Changing a nanobody that targets a DUF465 domain-containing protein

The target is a DUF465 domain-containing protein from Pseudomonadota, and the binder is a nanobody.

Target sequence: MQTEHLDHALEQEFAGHGQTIHNLKVSDPAFKSLLELNHQIWREIHNIENGVTAASDDYLTALRKQRLSILDDVARHISAAEQ

Starting nanobody sequence: QVQLQESGGGLVQAGGSLTLSCAVSGLTFRNYTMGWFRQAPGKEREFVAAIFGYVDFTYYTDSVKGRFTISRDNAKNTVFLQMNSLKPEDTAVYYCAALRSISFSDLKRPDGYDYWGQGTQVTVSS

Here is the predicted structure of the unmutated complex.
Amino acid sequence: MQTEHLDHALEQEFAGHGQTIHNLKVSDPAFKSLLELNHQIWREIHNIENGVTAASDDYLTALRKQRLSILDDVARHISAAEQ
Amino acid sequence: QVQLQESGGGLVQAGGSLTLSCAVSGLTFRNYTMGWFRQAPGKEREFVAAIFGYVDFTYYTDSVKGRFTISRDNAKNTVFLQMNSLKPEDTAVYYCAALRSISFSDLKRPDGYDYWGQGTQVTVSS
């Protein structure tokens, strides 16, 4: 479930780039690890926002910043691969 | 092959300082939260401090807050623990560890960490 939500959210953010994302996941272990980290962070943010996990506002803010940084890295990989 | 290697331990008098280092290879260092744990004789391994890979967010156990500082150098794949105002109660084997999960419960629990170093002894004499 969590992996499926991550893949769906990435498809919305990077619409039209699904084949590139798939190819990079298969061929580039660093990219695959980056996507796995994004999924873990997304899940933790979700759990905190829904009250499943208690955390400080500062921790939640750090998670949100980290996820945005990861998404920027994902965009850079996609752009490089589509050249 | 993932490797974590601690160094910098030793014998120090109470009130003294030490800096521990942990060299990391075989993983994408920036993607891991790095942690320090310690184990005193006859006790379970306990959480000391952790630091995120993408943002500078650190978390410390209460007994070391204000005395210890965790830091990392992503260019050198190295994590550090600066230990100041050392007390005899800080005597332990110190381990560095790498965590792929970012769950808060995994952050502080040894069972949550994916990779471990061999440990370095810190002994604080009174």

Everything below, the structures as well as the effects on binding, was computed by prediction at the binding interface, and none of it was measured. Residues are numbered sequentially along each chain.

Round 1. The first change was F52E, in the second binding loop (CDR2) of the starting nanobody. It was predicted to diminish binding, so the starting design remained the working design. Phe52 had rested against the target's Tyr59, Ala62, Leu63 and Gln66, a largely nonpolar stretch of helix. With Glu52 the model no longer placed the nanobody reliably, so there are no new contacts to compare. A likely reason is that a negative charge is poorly suited to a patch that had held a greasy aromatic ring.

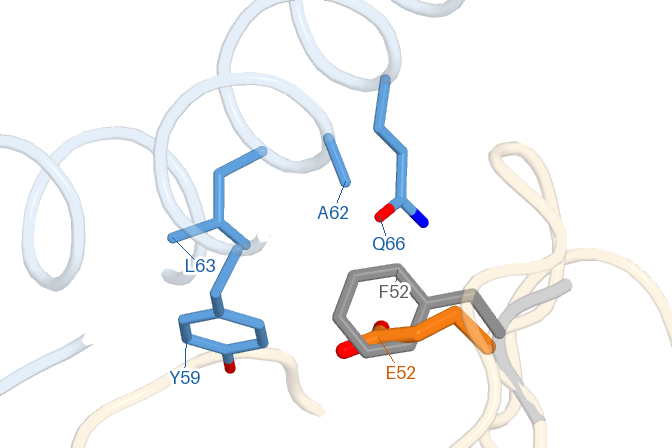
F52E, with the variant laid onto the earlier design's pose: the old side chain is gray, the new one orange, and the target's Tyr59, Ala62, Leu63 and Gln66 are blue. Only one of the repeated predictions is pictured each time, with dashes for its possible hydrogen bonds; the text counts only contacts that most of the models share.

Round 2. The same position was changed again, this time with F52Y. Binding was again predicted to diminish, and the working design stayed as it was. Tyrosine keeps the aromatic ring and adds only a hydroxyl group, yet the modelled complex lost its dependable arrangement here too. The contacts Phe52 had made with the target's Tyr59, Ala62, Leu63 and Gln66 could not be traced to Tyr52. Perhaps even this modest polar group is unwelcome at position 52.

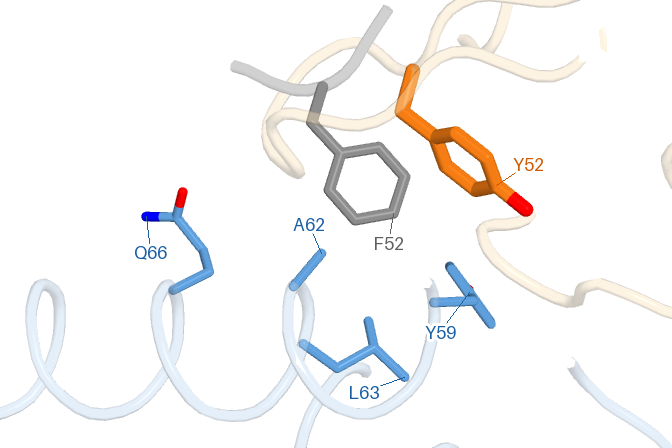
F52Y, drawn with the target's Tyr59, Ala62, Leu63 and Gln66.

Round 3. R30G altered the first binding loop (CDR1), replacing a long, positively charged side chain with none at all. The prediction was diminished binding, and the change was not kept. Arg30 had made no steady contact with the target in the working design, and the variant gave no trustworthy interface to examine. The contacts therefore don't explain the loss.

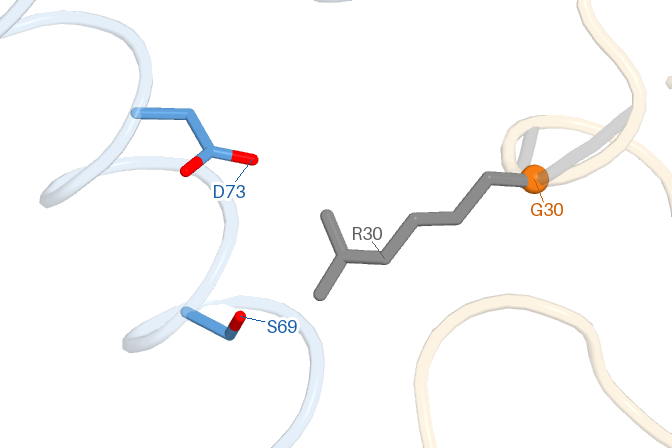
R30G, with the variant laid onto the earlier design's pose, near the target's Ser69 and Asp73.

Round 4. Two changes were made together: F52Q in CDR2 and F104M in the third binding loop (CDR3). The pair was predicted to diminish binding, leaving the working design unchanged. Phe52 had its nonpolar contacts on the target's helix, while Phe104 packed against the target's Tyr59 and made a hydrogen bond to Glu44 through its own backbone. Neither replacement had a reliable position in the model. Gln52 again brought polarity to the greasy patch, which may have hurt, but the share owed to Met104 can't be separated.

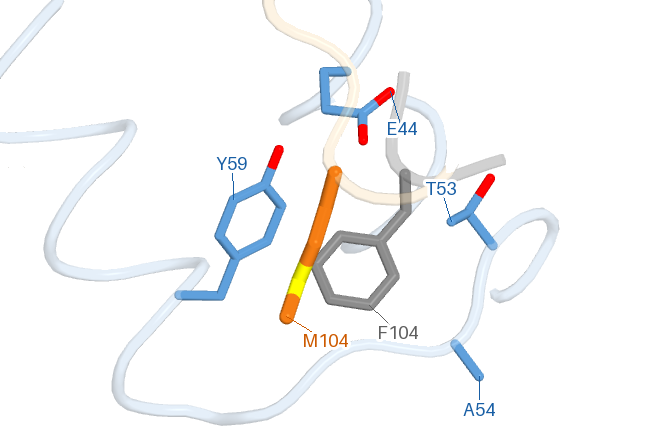
F104M, drawn with the target's Glu44, Thr53, Ala54 and Tyr59.

Round 5. Next came R30L in CDR1 together with F104Y in CDR3. Predicted binding was about level with the working design, which was retained. Leu30, like Arg30 before it, found no steady partner on the target. Tyr104 kept the backbone hydrogen bond to Glu44 and the packing on the target's Tyr59, and it also reached Ala55. Elsewhere, the nanobody's Arg100 lost its hydrogen bond to Ser33. That loss may have offset the extra packing, since tyrosine preserved the aromatic character of position 104.

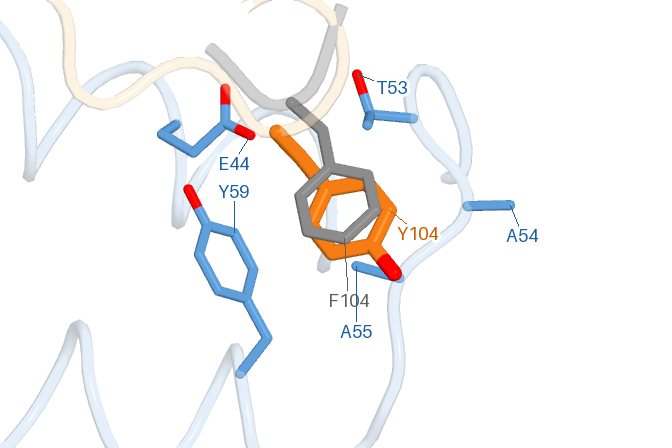
F104Y, drawn with the target's Glu44, Thr53, Ala54, Ala55 and Tyr59.

Round 6. This round paired G53Y in CDR2 with F104G in CDR3. Together they were expected to diminish binding, and neither was carried forward. Gly53 had made only slight contact with the target's Gln66, so Tyr53 had little to replace. Gly104, by contrast, removed the whole ring that had packed on the target's Tyr59. The model settled on no dependable interface. Losing that ring is a plausible cause, though Tyr53 may have contributed.

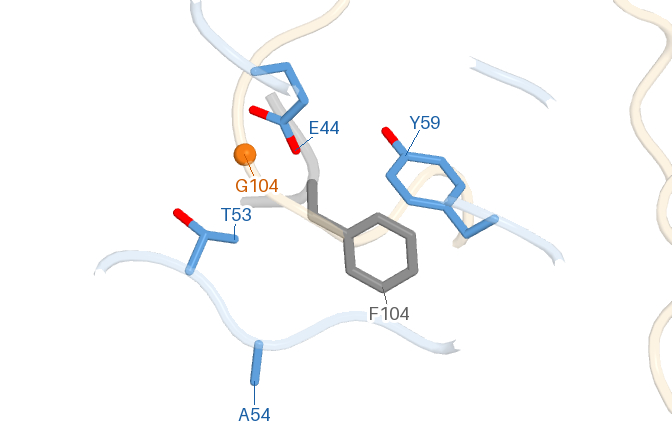
F104G, drawn with the target's Glu44, Thr53, Ala54 and Tyr59.

Round 7. F52M in CDR2 was combined with R100N in CDR3. The prediction showed no real shift in binding, and the working design stood. Met52 held on to the target's Tyr59 but gave up Ala62, Leu63 and Gln66. Arg100 had formed a salt bridge with Glu36 and a hydrogen bond to Ser33, whereas the shorter, uncharged Asn100 only grazed Gln40. With so many contacts gone, a level result is not explained by the contacts. It does show that a nonpolar residue other than phenylalanine could be accommodated at position 52.

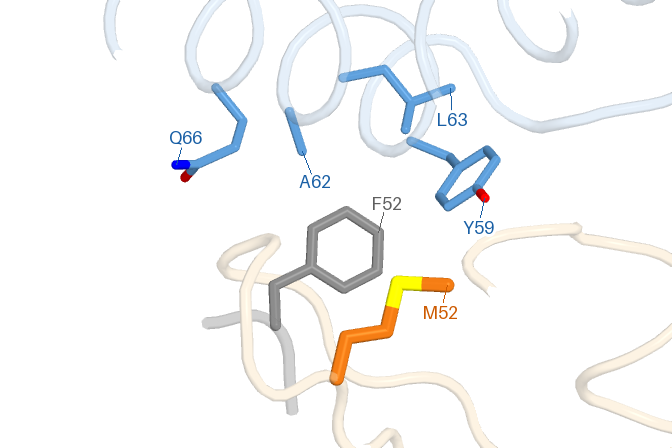
F52M, drawn with the target's Tyr59, Ala62, Leu63 and Gln66.

Round 8. G53R in CDR2 was tried along with F104Y in CDR3. The pair was predicted to boost binding by a large margin, and the nanobody carrying both became the working design. Arg53 packed on the target's Leu37 and Gln66 and hydrogen-bonded to Gln66, where glycine had offered almost nothing. Tyr104 packed on Ala55 and Tyr59 but gave up the backbone bond to Glu44. A few contacts from Phe52, Tyr54 and Phe57 also disappeared. Arg53's long, polar side chain probably mattered, because F104Y had brought no gain in round 5, although R30L was present there.

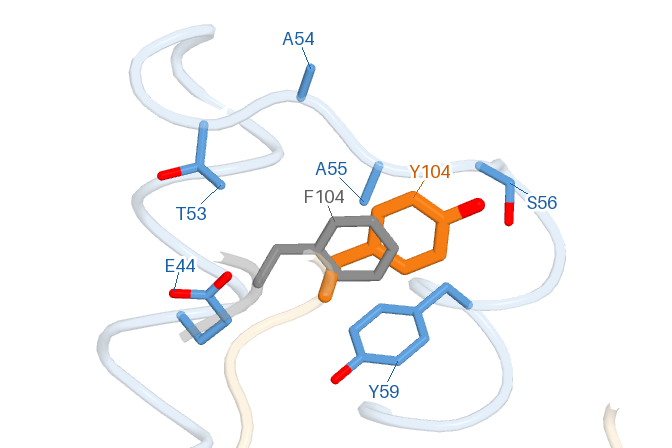
F104Y, drawn with the target's Glu44, Thr53, Ala54, Ala55, Ser56 and Tyr59.

Round 9. N31L, in CDR1, was made alone. It was predicted to boost binding, and Leu31 entered the working design. Asn31 had packed on the target's Leu37; Leu31 packed on Ser33 and Leu34 instead. The nanobody's Tyr54 gained contacts with Leu34 and Asp73, and Arg30 no longer sat close to the target's Arg76, which carries the same charge. A nonpolar side chain probably suits the leucines on this part of the helix better than a polar amide does.

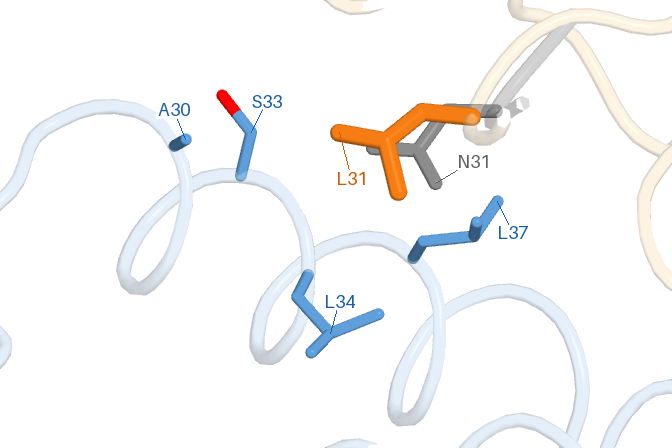
N31L, drawn with the target's Ala30, Ser33, Leu34 and Leu37.

Round 10. V55Y put a large aromatic residue in CDR2. Predicted binding was diminished, and Val55 was kept. On contacts alone this is surprising: Tyr55 held on to the target's Lys65 and Gln66 and added Ala62, while the nanobody's Tyr54 gained packing on Leu37 and a backbone hydrogen bond to Ser69. One unfavorable sign was that Arg30 moved back near the target's Arg76, where like charges would repel. That may be part of the answer, but the contacts don't fully account for the result.

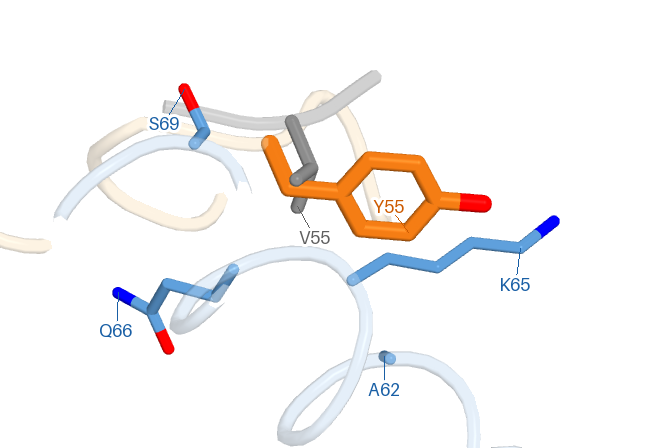
V55Y, drawn with the target's Ala62, Lys65, Gln66 and Ser69.

Round 11. F52L returned to the CDR2 position changed in rounds 1, 2, 4 and 7. Here the change was predicted to boost binding, and Leu52 joined the working design. Phe52 had been packing on the target's Tyr59, Ala62 and Gln66, and Leu52 kept only Tyr59. Fewer contacts don't explain a gain. What can be said is that leucine remains nonpolar, unlike the glutamate, tyrosine and glutamine tried earlier, and is smaller than phenylalanine.

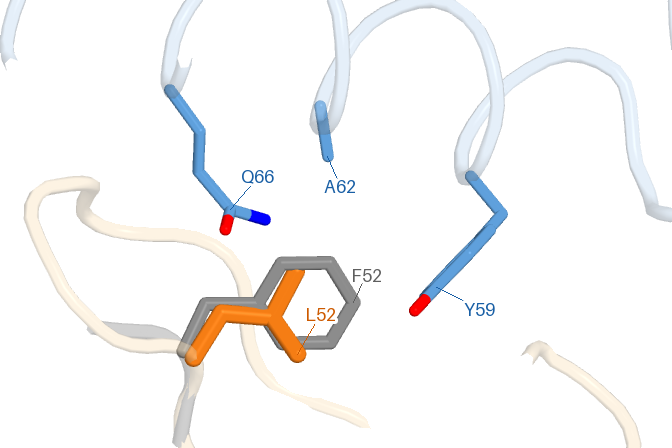
F52L, drawn with the target's Tyr59, Ala62 and Gln66.

Round 12. Y54R replaced a central CDR2 aromatic residue with a positive charge. This was predicted to diminish binding, and Tyr54 stayed. Tyr54 had packed on the target's Leu34, Ser69, Ile70 and Asp73, with a hydrogen bond to Asp73. Arg54 formed a salt bridge with Asp73 and hydrogen bonds to Ser69, but it lost Leu34, and the nanobody's Arg100 lost its bond to the backbone of Ser33. The new polar contacts apparently did not make up for the aromatic packing.

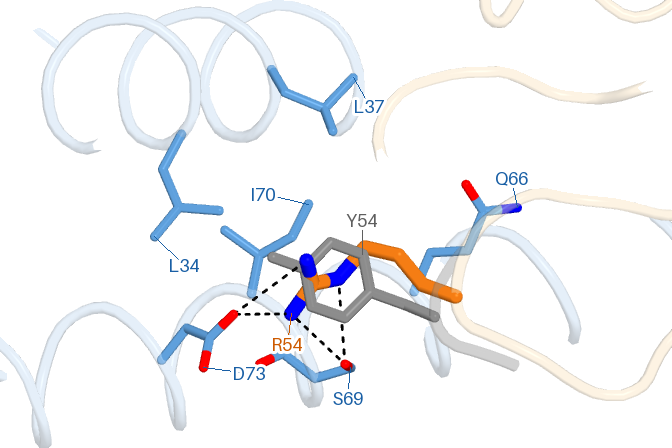
Y54R, drawn with the target's Leu34, Leu37, Gln66, Ser69, Ile70 and Asp73.

Round 13. R53P tested the CDR2 arginine that had arrived in round 8. Binding was predicted to fall sharply, and Arg53 was retained. Arg53 had packed on the target's Leu37 and Gln66 and hydrogen-bonded to Gln66 through its side chain. Pro53 kept only a bond to Gln66 from its backbone. Arg100 also lost both its packing on Leu37 and its bond to the backbone of Ser33. Proline's short, nonpolar side chain can't replace arginine's reach and hydrogen bonding, which is the likeliest reason for the drop.

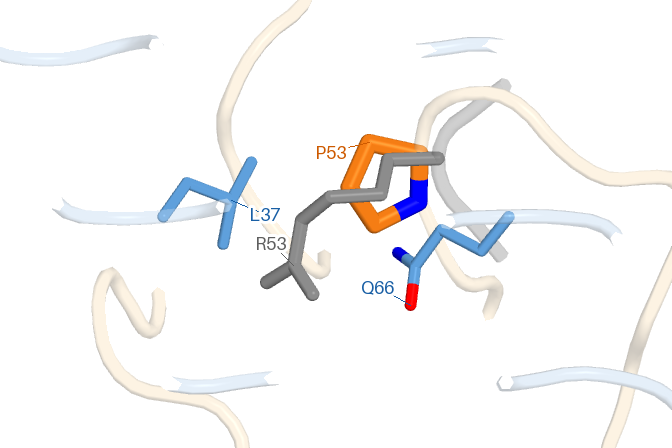
R53P, drawn with the target's Leu37 and Gln66.

Round 14. L31I in CDR1 was paired with R53G in CDR2. The combination was predicted to diminish binding, so the working design was unchanged. Ile31 did nothing obviously harmful: it kept the target's Leu37 and added Ser33. Gly53 lost the arginine's packing on Leu37 and Gln66, leaving a backbone hydrogen bond to Gln66, and Arg100 again lost its bond to the backbone of Ser33. The missing arginine side chain is the likelier cause, but the two changes were not separated.

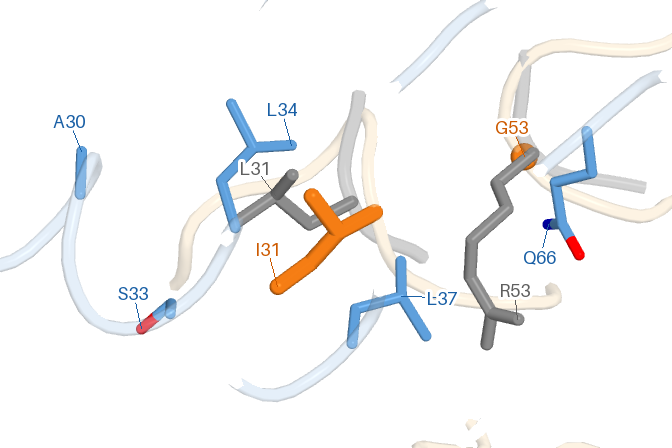
L31I and R53G, drawn with the target's Ala30, Ser33, Leu34, Leu37 and Gln66.

Round 15. Y54R came back, now accompanied by Y104L in CDR3. The pair was predicted to diminish binding greatly, and both tyrosines were kept. Arg54 again bridged to the target's Asp73 and bonded to Ser69, but it also came near the positively charged Arg76. Leu104 kept Tyr59 and lost Ala55, while the nanobody's Leu52 lost its packing on Tyr59. Y54R alone had cost less against this same working design, which suggests that replacing the aromatic Tyr104 added to the damage.

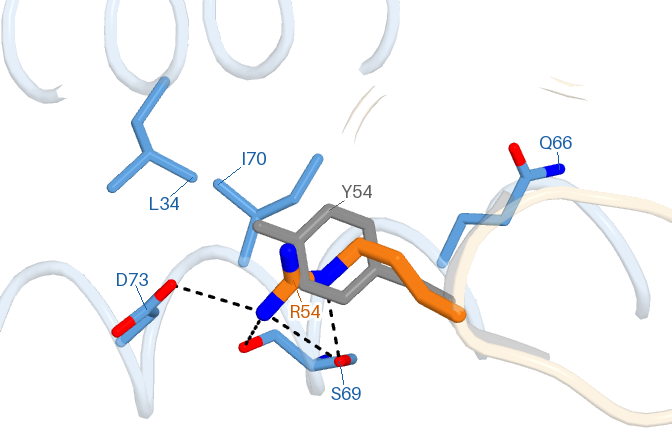
Y54R, drawn with the target's Leu34, Gln66, Ser69, Ile70 and Asp73.

Round 16. R30F in CDR1 was combined with Y104T in CDR3. Predicted binding was much diminished, and neither change was adopted. By this stage Arg30 formed a salt bridge with the target's Asp73, which phenylalanine cannot do, and Tyr104 packed on Ala55 and Tyr59, where threonine has no ring to offer. The model gave no reliable pose for the variant. Both losses could plausibly have contributed, and nothing here divides them.

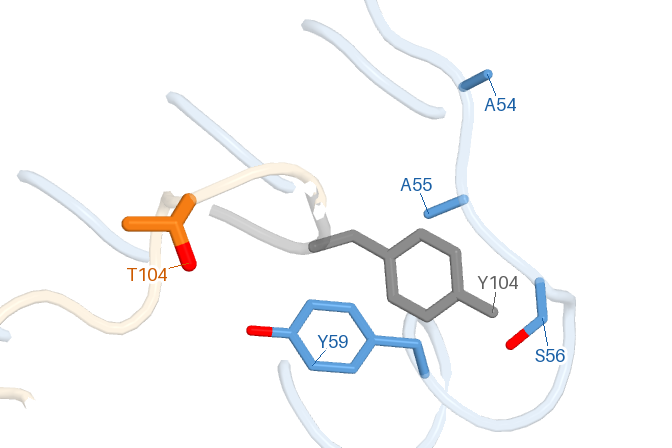
Y104T, with the variant laid onto the earlier design's pose, near the target's Ala54, Ala55, Ser56 and Tyr59.

Round 17. Four changes were made at once: L31Y in CDR1, F57Y and Y59F in CDR2, and I102P in CDR3. The set was predicted to boost binding, and all four entered the working design. Tyr31 packed on the target's Ala30, Ser33, Leu34 and Leu37, and its side chain hydrogen-bonded to the backbone of Ala30. Tyr57 gained a hydrogen bond to Lys65 but gave up Asp58 and Thr61. The nanobody's Phe59 packed on the target's Tyr59, and Pro102 preserved Ile102's contacts with Gln40, Ile41 and Glu44 and its backbone bond to Tyr59. The broader contact from Tyr31 is a reasonable partial explanation, but no single change can claim the gain.

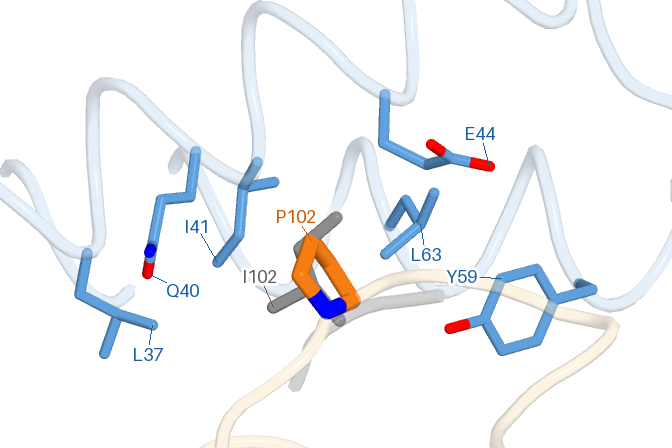
I102P, drawn with the target's Leu37, Gln40, Ile41, Glu44, Tyr59 and Leu63.

Round 18. R30K exchanged one positively charged CDR1 residue for another. Predicted binding was essentially unchanged, and Arg30 remained in place. Lys30 formed the same salt bridge with the target's Asp73 that Arg30 had made. The retained charge probably explains why so little moved.

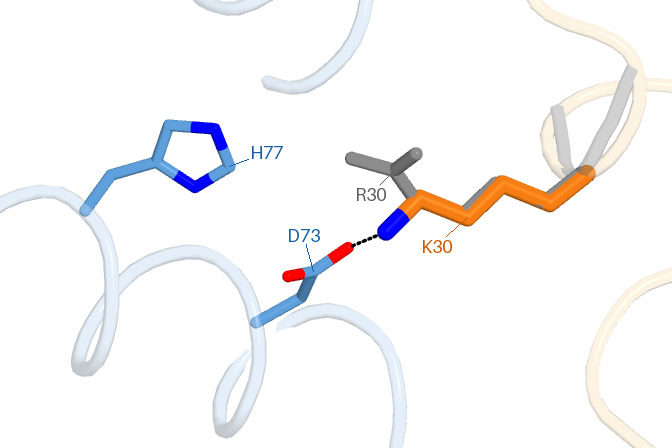
R30K, drawn with the target's Asp73 and His77.

The design from round 17 therefore finished as the best overall, with binding predicted to be far stronger than that of the starting nanobody. It carries N31Y, F52L, G53R, F57Y, Y59F, I102P and F104Y.

Final nanobody sequence: QVQLQESGGGLVQAGGSLTLSCAVSGLTFRYYTMGWFRQAPGKEREFVAAILRYVDYTFYTDSVKGRFTISRDNAKNTVFLQMNSLKPEDTAVYYCAALRSPSYSDLKRPDGYDYWGQGTQVTVSS

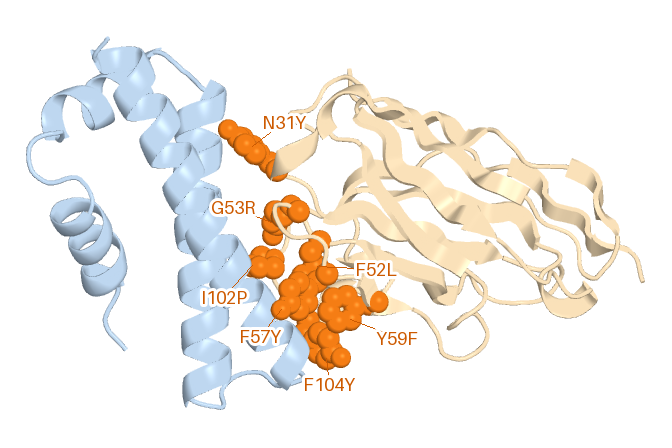
The whole final complex, with the target in pale blue, the binder in pale orange, and the side chains that differ from the start as orange spheres.

What this target wants from a binder, as far as the predictions go, is a mostly nonpolar and aromatic surface with a few well-placed polar groups. Position 52, facing the target's Tyr59, favors a nonpolar side chain: leucine did best, methionine was tolerated in a pair, and the polar replacements all fared worse. Position 104, also against Tyr59, favors an aromatic ring. Every nonaromatic residue tried there came with a loss, though always beside another change.

Position 53 favors arginine, which reaches Leu37 and Gln66; proline was a costly substitute, and glycine was probably a poor one. Position 54 favors tyrosine, which combines packing near Ile70 with a hydrogen bond to Asp73, and arginine's salt bridge there was not enough compensation. At position 31, leucine improved on asparagine, and tyrosine belonged to the later successful set, so a side chain that can pack along Ser33, Leu34 and Leu37 looks suitable.

Position 30 can be arginine or lysine, either of which pairs with Asp73. Glycine is best avoided there, while the evidence on leucine and phenylalanine is tied up with other changes. Valine is preferred to tyrosine at position 55, for reasons the contacts leave unclear. Proline at 102, tyrosine at 57 and phenylalanine at 59 fit the final interface, but their separate worth is untested. Arg100 makes several polar contacts around Ser33 and Gln40 in the final model, yet its one replacement, made alongside F52M, brought no clear loss. The predictions also advise against placing more positive charge near the target's Arg76, and against judging a change by its number of contacts alone.